The target was an Rv3235 family protein from Pseudoclavibacter alba.

Target sequence, possibly a single domain of the protein: MTRIAAMASRHAAASIAATERAATLPNPEPLAGNLGRSIIEVLAGVRDIDNLARWLSDEVYRHLLARTQYESRARRARRLVIRRPNVRHLGTRVQQLTPGIAECVVLLDMGTRVRAVALRLEWQSDRWRATSFHVL

Starting nanobody, numbered sequentially along the chain: QVQLQESGGGLVQPGGSLRLSCAASGSPLSKMLTGWYRQDPGKGRELVALIFDEDFAVYAGSVKGRFTISRDNAKNTVYLEMSSLKPEDTAVYYCNAEFLFGSEDSDGFWGQGTQVTVSS

The two are predicted to dock like this:
Amino acid sequence: MTRIAAMASRHAAASIAATERAATLPNPEPLAGNLGRSIIEVLAGVRDIDNLARWLSDEVYRHLLARTQYESRARRARRLVIRRPNVRHLGTRVQQLTPGIAECVVLLDMGTRVRAVALRLEWQSDRWRATSFHVL
Amino acid sequence: QVQLQESGGGLVQPGGSLRLSCAASGSPLSKMLTGWYRQDPGKGRELVALIFDEDFAVYAGSVKGRFTISRDNAKNTVYLEMSSLKPEDTAVYYCNAEFLFGSEDSDGFWGQGTQVTVSS
């Protein structure tokens, strides 16, 4: 094998390895399920929003915080007791649009009704982060 | 006001099949989270199957592989295809629908229930 052929062979191997790393980002499905449940718990007043902060974009954090404050005022106005909701995960669908972008739907059984949380997750440097959410 | 009407229940032998139907009026089921629950005497209602859209349905573990939920938007009807029925599937089956968007903490809408009895 000539020196040129050996160099070309190593270059091809490195290129394949880089492609495989990009194609093998961590599965976002477990995070989506956990975030969907945690968002519901934050809105119910039984989970600290800062437990989720590293998995949220700044915009989502502000949105969730504002909505949490609104829900807290509404509960006080209706004189409702804060209770941990009995949340059971029913399933999560993940649609990966491109490497590093996933749109998710999380179905959660609340005991009295089922709720859906829609999430957009984006890979940002070293982790998936929610860049949007909507509680249905 | 959404109204739900179940049909298709009845008496069937173990190993048999039934198809439950839930016809809706008042709003398109395509805008709703719809599903089937069942209730044994003396117990609360348990989720059997739920459909979010054509590509996303979830099932109780006890019925997975035997039951299939589907929705026909043109007929505004949700179905539960039940096969390989067992005596423990005996229950009153309820259709449920809830809006995906909009109003607050309502329980959604329920049918009156249809009895399924699997003779042992």

All structures and binding outcomes described here were predicted by computer, and none was measured.

Given the first step's substitutions, alanine 57 to isoleucine and phenylalanine 99 to histidine, the nanobody was expected to fall far short of the starting sequence in binding the target. Ala57, in the binder's CDR2, had made no lasting contact, and Phe99, in CDR3, had only grazed the target's Arg113. The variant could not be placed on the target with confidence. Such marginal contacts did not explain the loss. A branched side chain at 57 or a more polar ring at 99 may have disturbed the binder's own conformation, but their effects could not be separated. The starting sequence remained the parent.

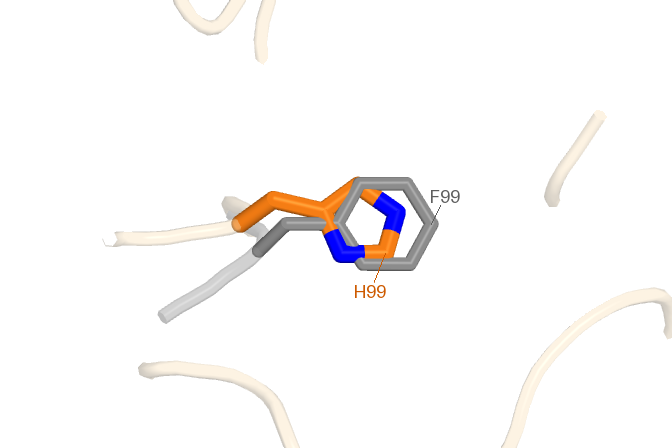
Phenylalanine 99 to histidine, with the variant laid onto the earlier pose, the old side chain in gray and the new in orange; target residues, blue in these close-ups, are too distant to be drawn here. These views use one predicted model apiece and draw its polar contacts as dashes; the discussion ignores those that don't recur across predictions.

Predicted binding after the next pair, alanine 57 to arginine and glutamate 98 to glutamine, was sharply reduced, and neither substitution was kept. The binder's Glu98, in CDR3, had lain against the target's Arg113, formed a salt bridge with it and made a hydrogen bond to the backbone of Val114. The variant had no reliable bound arrangement. Glutamine removed a negative charge while arginine added a positive one, plausibly a poor match for an arginine-rich site. However, both failed variants had also replaced Ala57 with something larger, so the lost salt bridge could not be singled out.

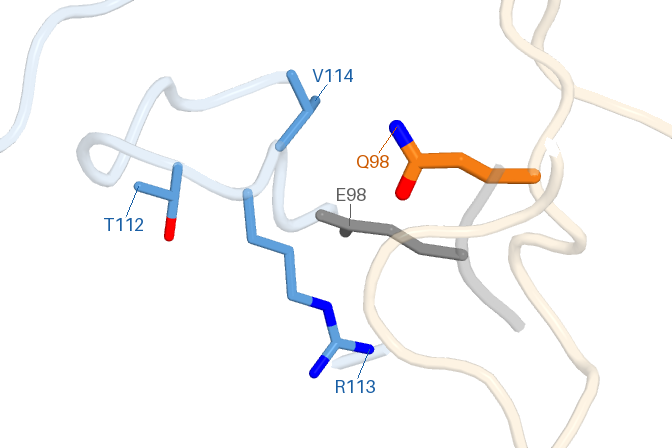
Glutamate 98 to glutamine, with the target's Thr112, Arg113 and Val114.

Computed binding strength for the phenylalanine 56 to alanine variant seemed far lower than for the parent sequence. The ring of this CDR2 residue had rested across the target's Gly91, Thr92, Arg93, Val105 and Leu107, all in strands. With only a methyl group left, no dependable complex emerged. Glycine leaves room for a flat ring to approach a sheet, and valine and leucine give it nonpolar company. Because the substitution was made alone, it marked Phe56 as a likely anchor, and the ring was retained.

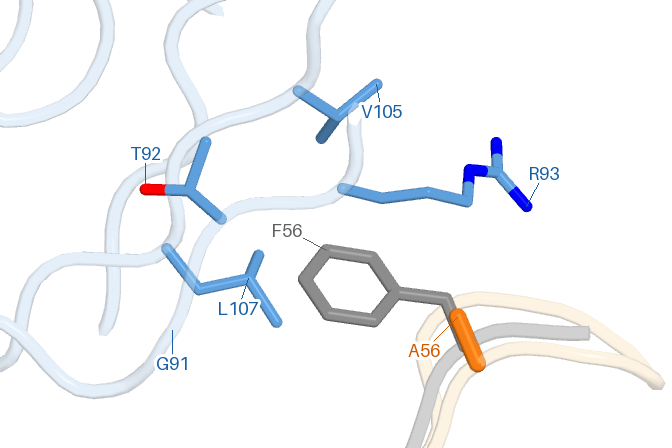
Phenylalanine 56 to alanine, with the variant laid onto the earlier pose beside the target's Gly91, Thr92, Arg93, Val105 and Leu107.

Following substitution of phenylalanine 101 to glycine, the target was predicted to be bound far better than by the parent sequence. In CDR3, Phe101 had pressed against the target's Leu136, whereas glycine only brushed Leu136 and Arg113. Direct contacts therefore did not account for the gain. Glycine can adopt backbone angles that other residues find costly, and this freedom, or simply the removal of bulk, may have let the loop settle more comfortably. The Gly101 variant became the parent.

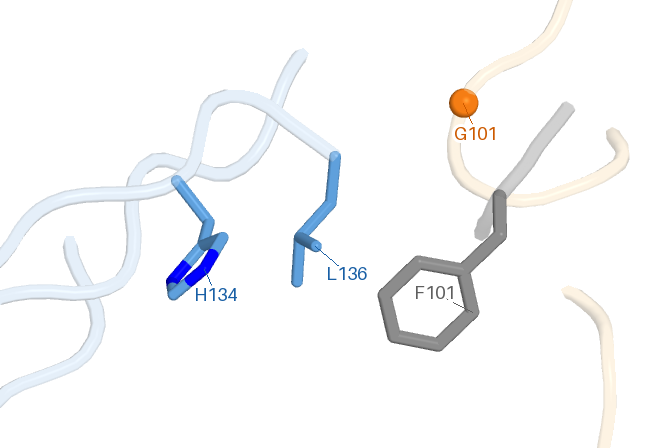
Phenylalanine 101 to glycine, with the target's His134 and Leu136.

With phenylalanine 56 to isoleucine and glycine 101 to asparagine, the nanobody was expected to bind much less well than its parent. Phe56 had covered the target's strands from Gly91 to Arg93 and at Val105 and Leu107, while Gly101 had been at the fringe of Arg113 and Leu136. The variant's position on the target was uncertain. Isoleucine is hydrophobic but lacks a broad, flat face, and asparagine restored a side chain where removing one had helped. Either could have been responsible, and both were discarded.

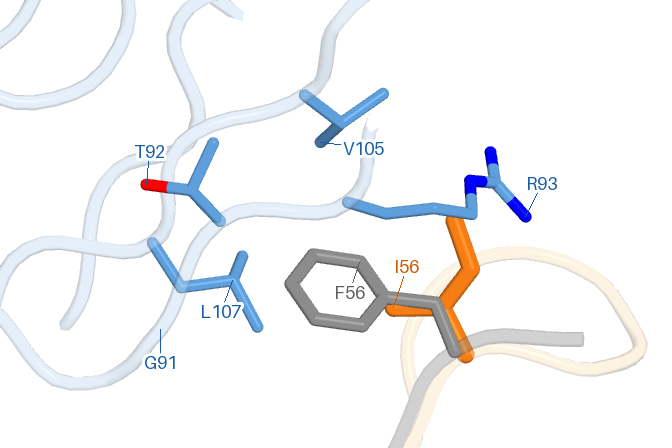
Phenylalanine 56 to isoleucine, with the variant laid onto the earlier pose beside the target's Gly91, Thr92, Arg93, Val105 and Leu107.

Modelled binding after glutamate 98 to glutamine, this time with glutamate 104 to aspartate, was improved. Gln98 still lay against the target's Arg113, though without the salt bridge. Farther along CDR3, Glu104 had skimmed Thr112, Arg113 and Arg115, and the shorter aspartate held no persistent contact in this model. These changes offered no clear reason for the gain, and neither substitution could take the credit alone. The salt bridge at 98 was evidently dispensable here, which cast more suspicion on Arg57 in the second step, although the surrounding sequence had also changed. Both substitutions were carried forward.

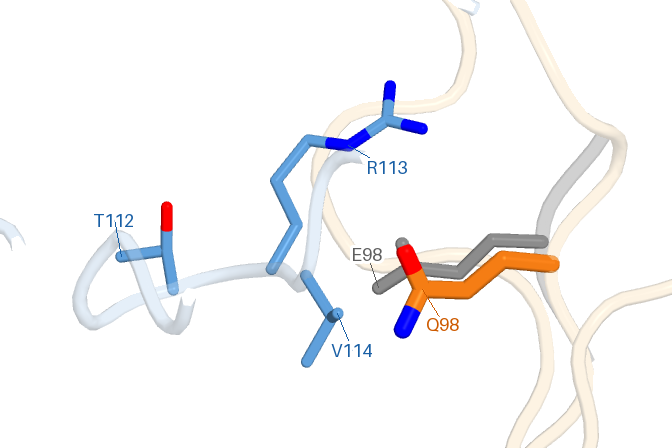
Glutamate 98 to glutamine, with the target's Thr112, Arg113 and Val114.

Predicted binding strength for the lysine 31 to threonine variant seemed about level with that of the parent sequence. Neither side chain at this CDR1 position engaged the target consistently. Removing a positive charge might suit an arginine-rich partner, but this one probably lay too far from the interface to matter. Lys31 stayed.

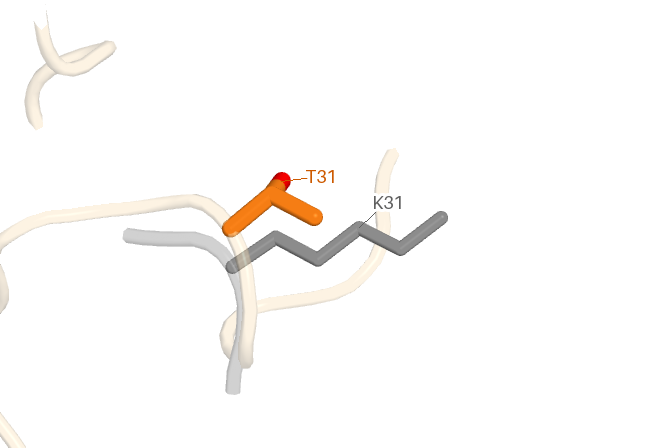
Lysine 31 to threonine, with no target residue near enough to be drawn.

Following aspartate 55 to glutamate, the target was expected to be bound about as well as before. Asp55, in CDR2, had made only glancing contact with the target's Arg93, and the longer glutamate reached Gln95 to form a hydrogen bond. At the edge of an interface, such a bond may do little more than replace one to water. The parent was unchanged.

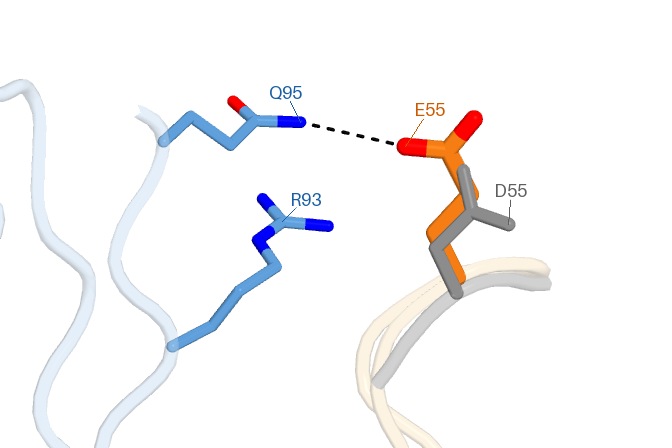
Aspartate 55 to glutamate, with the target's Arg93 and Gln95.

Given serine 106 to aspartate, the variant was predicted to surpass its parent in binding the target. Old and new residues alike made only light contact with the target's Thr112 and Arg113. The difference appeared elsewhere in CDR3, where the binder's Leu100 gained backbone hydrogen bonds to Arg113 and Arg115. The added negative charge may have drawn the loop toward these arginines or steadied a shape that presented its backbone to them. Asp106 joined the parent sequence.

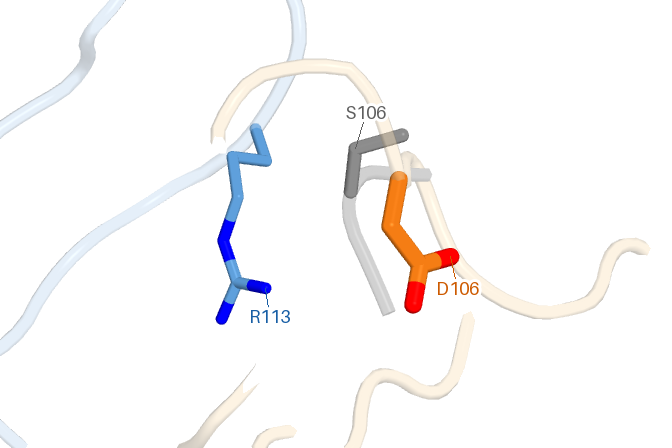
Serine 106 to aspartate, with the target's Arg113.

Computed binding after serine 103 to proline was essentially unchanged. Proline, like serine, sat at the margin of the target's Arg113 and Arg115. Its ring restricts the backbone and removes an amide hydrogen, so the result suggested that this point in CDR3 could accept the constraint but gained nothing from it. Ser103 was retained.

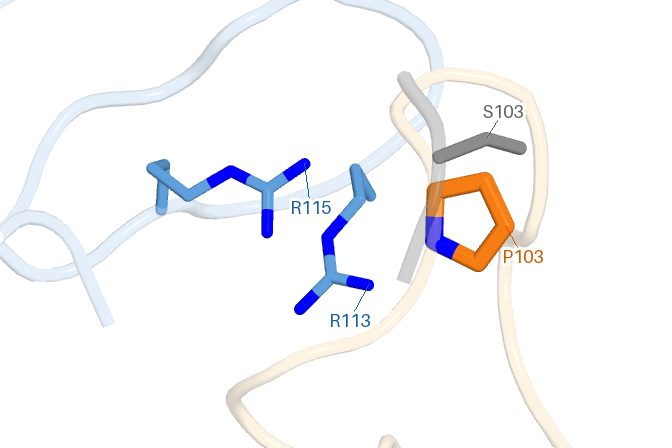
Serine 103 to proline, with the target's Arg113 and Arg115.

Binding strength for the variant combining phenylalanine 56 to aspartate with glutamine 98 to aspartate seemed, in the model, far below the parent's. Phe56 had occupied its patch around the target's Gly91, Val105 and Leu107, and Gln98 had lain along Arg113 with a hydrogen bond to the Val114 backbone. No trustworthy complex was obtained. Despite the nearby Arg93, a small charged group was probably a poor cover for that largely nonpolar patch, and aspartate at 98 may have been too short to keep glutamine's contacts. The pair was rejected without either being isolated, though the result agreed with the earlier losses on replacing Phe56.

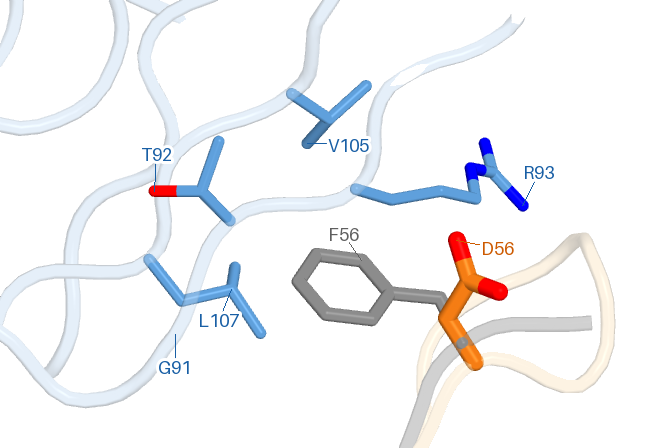
Phenylalanine 56 to aspartate, with the variant laid onto the earlier pose beside the target's Gly91, Thr92, Arg93, Val105 and Leu107.

Following glycine 102 to phenylalanine, the target was predicted to be bound less well than by the parent sequence. Gly102 had made a backbone hydrogen bond to the target's Arg115, whereas phenylalanine found no stable partner. The binder's Leu100 also lost its backbone bonds to Arg113 and Arg115, and its Asp107 no longer rested on the target's Thr112. Losses so widely spread suggested that CDR3 had shifted as a whole. Glycine was kept.

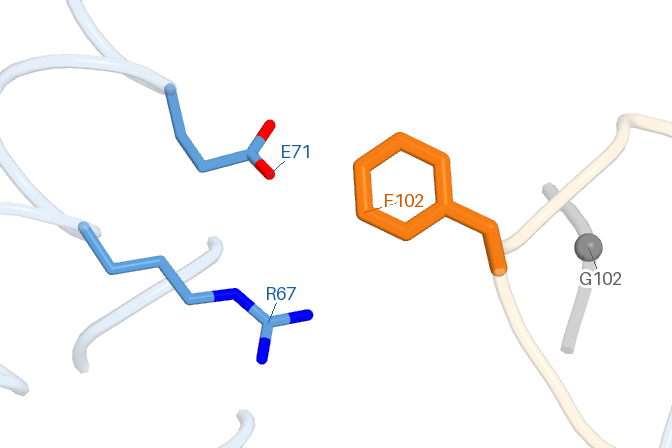
Glycine 102 to phenylalanine, with the old binder laid onto the new pose beside the target's Arg67 and Glu71.

With threonine 34 to valine, the nanobody was expected to roughly equal its parent in binding. This CDR1 position had no sustained contact with the target in either form. Exchanging a hydroxyl for a methyl group preserved the branched shape and apparently left the interface undisturbed. The substitution was not adopted.

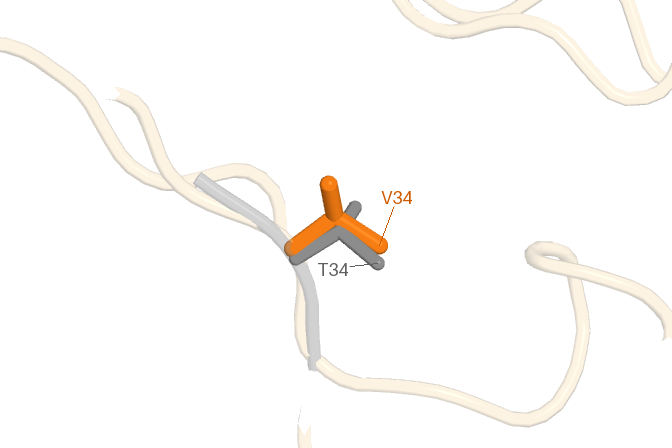
Threonine 34 to valine, with no target residue near enough to be drawn.

Predicted binding after glycine 102 to aspartate was reduced. The residue's backbone hydrogen bond moved from the target's Arg115 to Arg113, while Leu100 again lost its backbone bonds and Asp107 its contact with Thr112. An aromatic and an acidic side chain had now caused the same losses, so the loop probably depended on glycine's small size or flexibility. Even a charge complementary to the arginines did not compensate, and Gly102 remained.

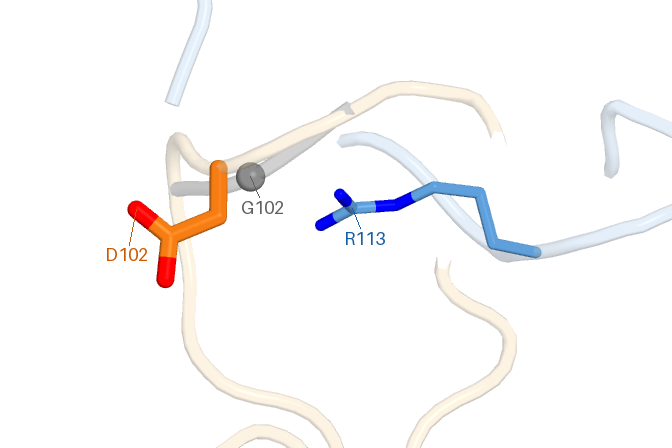
Glycine 102 to aspartate, with the target's Arg113.

Modelled binding strength for the aspartate 55 to threonine variant seemed close to that of the parent sequence. Threonine formed a hydrogen bond with the target's Arg93, which aspartate had merely brushed, and the binder's Gln98 gained one to Arg113. As with glutamate at 55, extra hydrogen bonding brought no evident benefit, suggesting a tolerant position that did not require a charge. Asp55 was kept.

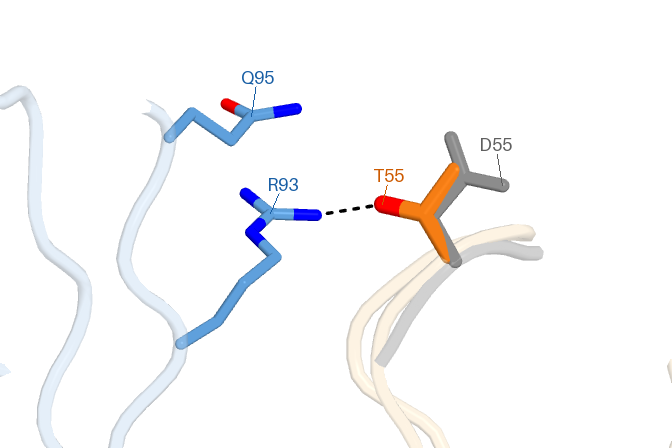
Aspartate 55 to threonine, with the target's Arg93 and Gln95.

The best design overall carried four substitutions, all in CDR3: glutamate 98 to glutamine, phenylalanine 101 to glycine, glutamate 104 to aspartate and serine 106 to aspartate. It was predicted to bind far better than the starting nanobody, with a confidently modelled interface.

Final sequence: QVQLQESGGGLVQPGGSLRLSCAASGSPLSKMLTGWYRQDPGKGRELVALIFDEDFAVYAGSVKGRFTISRDNAKNTVYLEMSSLKPEDTAVYYCNAQFLGGSDDDDGFWGQGTQVTVSS

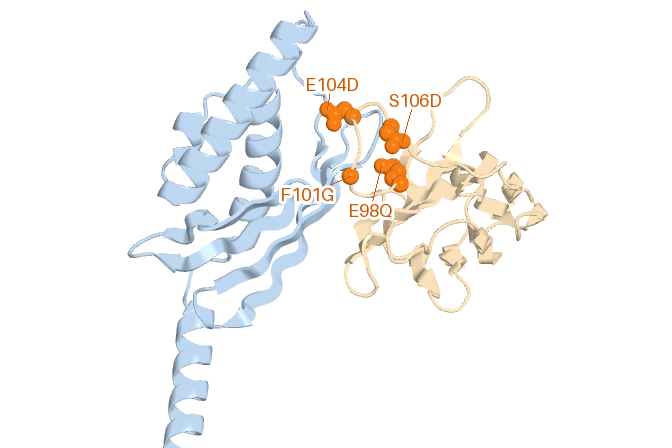
The whole final complex, with the target in pale blue, the binder in pale orange and the side chains that differ from the start as orange spheres.

The predictions favored a binder that covered the target's strands with nonpolar side chains. Phe56 was the clearest requirement, a flat ring spanning Gly91 to Arg93, Val105 and Leu107. Around it, though never varied, the binder's Phe52 met Val105, Leu107, Ala116 and Leu136, its Val58 and framework Leu47 met Leu90, and its Leu33 and Leu50 met Val114. The acidic Asp53 paired with the target's Arg93.

Along the target's Thr112 to Arg115, the predictions favored a flexible, acidic CDR3 with its backbone free to make hydrogen bonds. In the final model, Phe99, Leu100 and Gly102 made such bonds to Arg113 or Arg115, and Leu100 also lay against Leu136. Gln98 reached Arg113 and the Val114 backbone, Asp104 now formed a salt bridge with Arg115, and Asp107 rested on Thr112. Glycine was preferred at 101 and 102, and aspartate over serine at 106, whereas the substitutions tried at 31, 34, 55 and 103 made little difference. The predictions argued against giving up the ring at 56, adding bulk at 101 or a side chain at 102 and, less certainly because it was never tested alone, enlarging Ala57.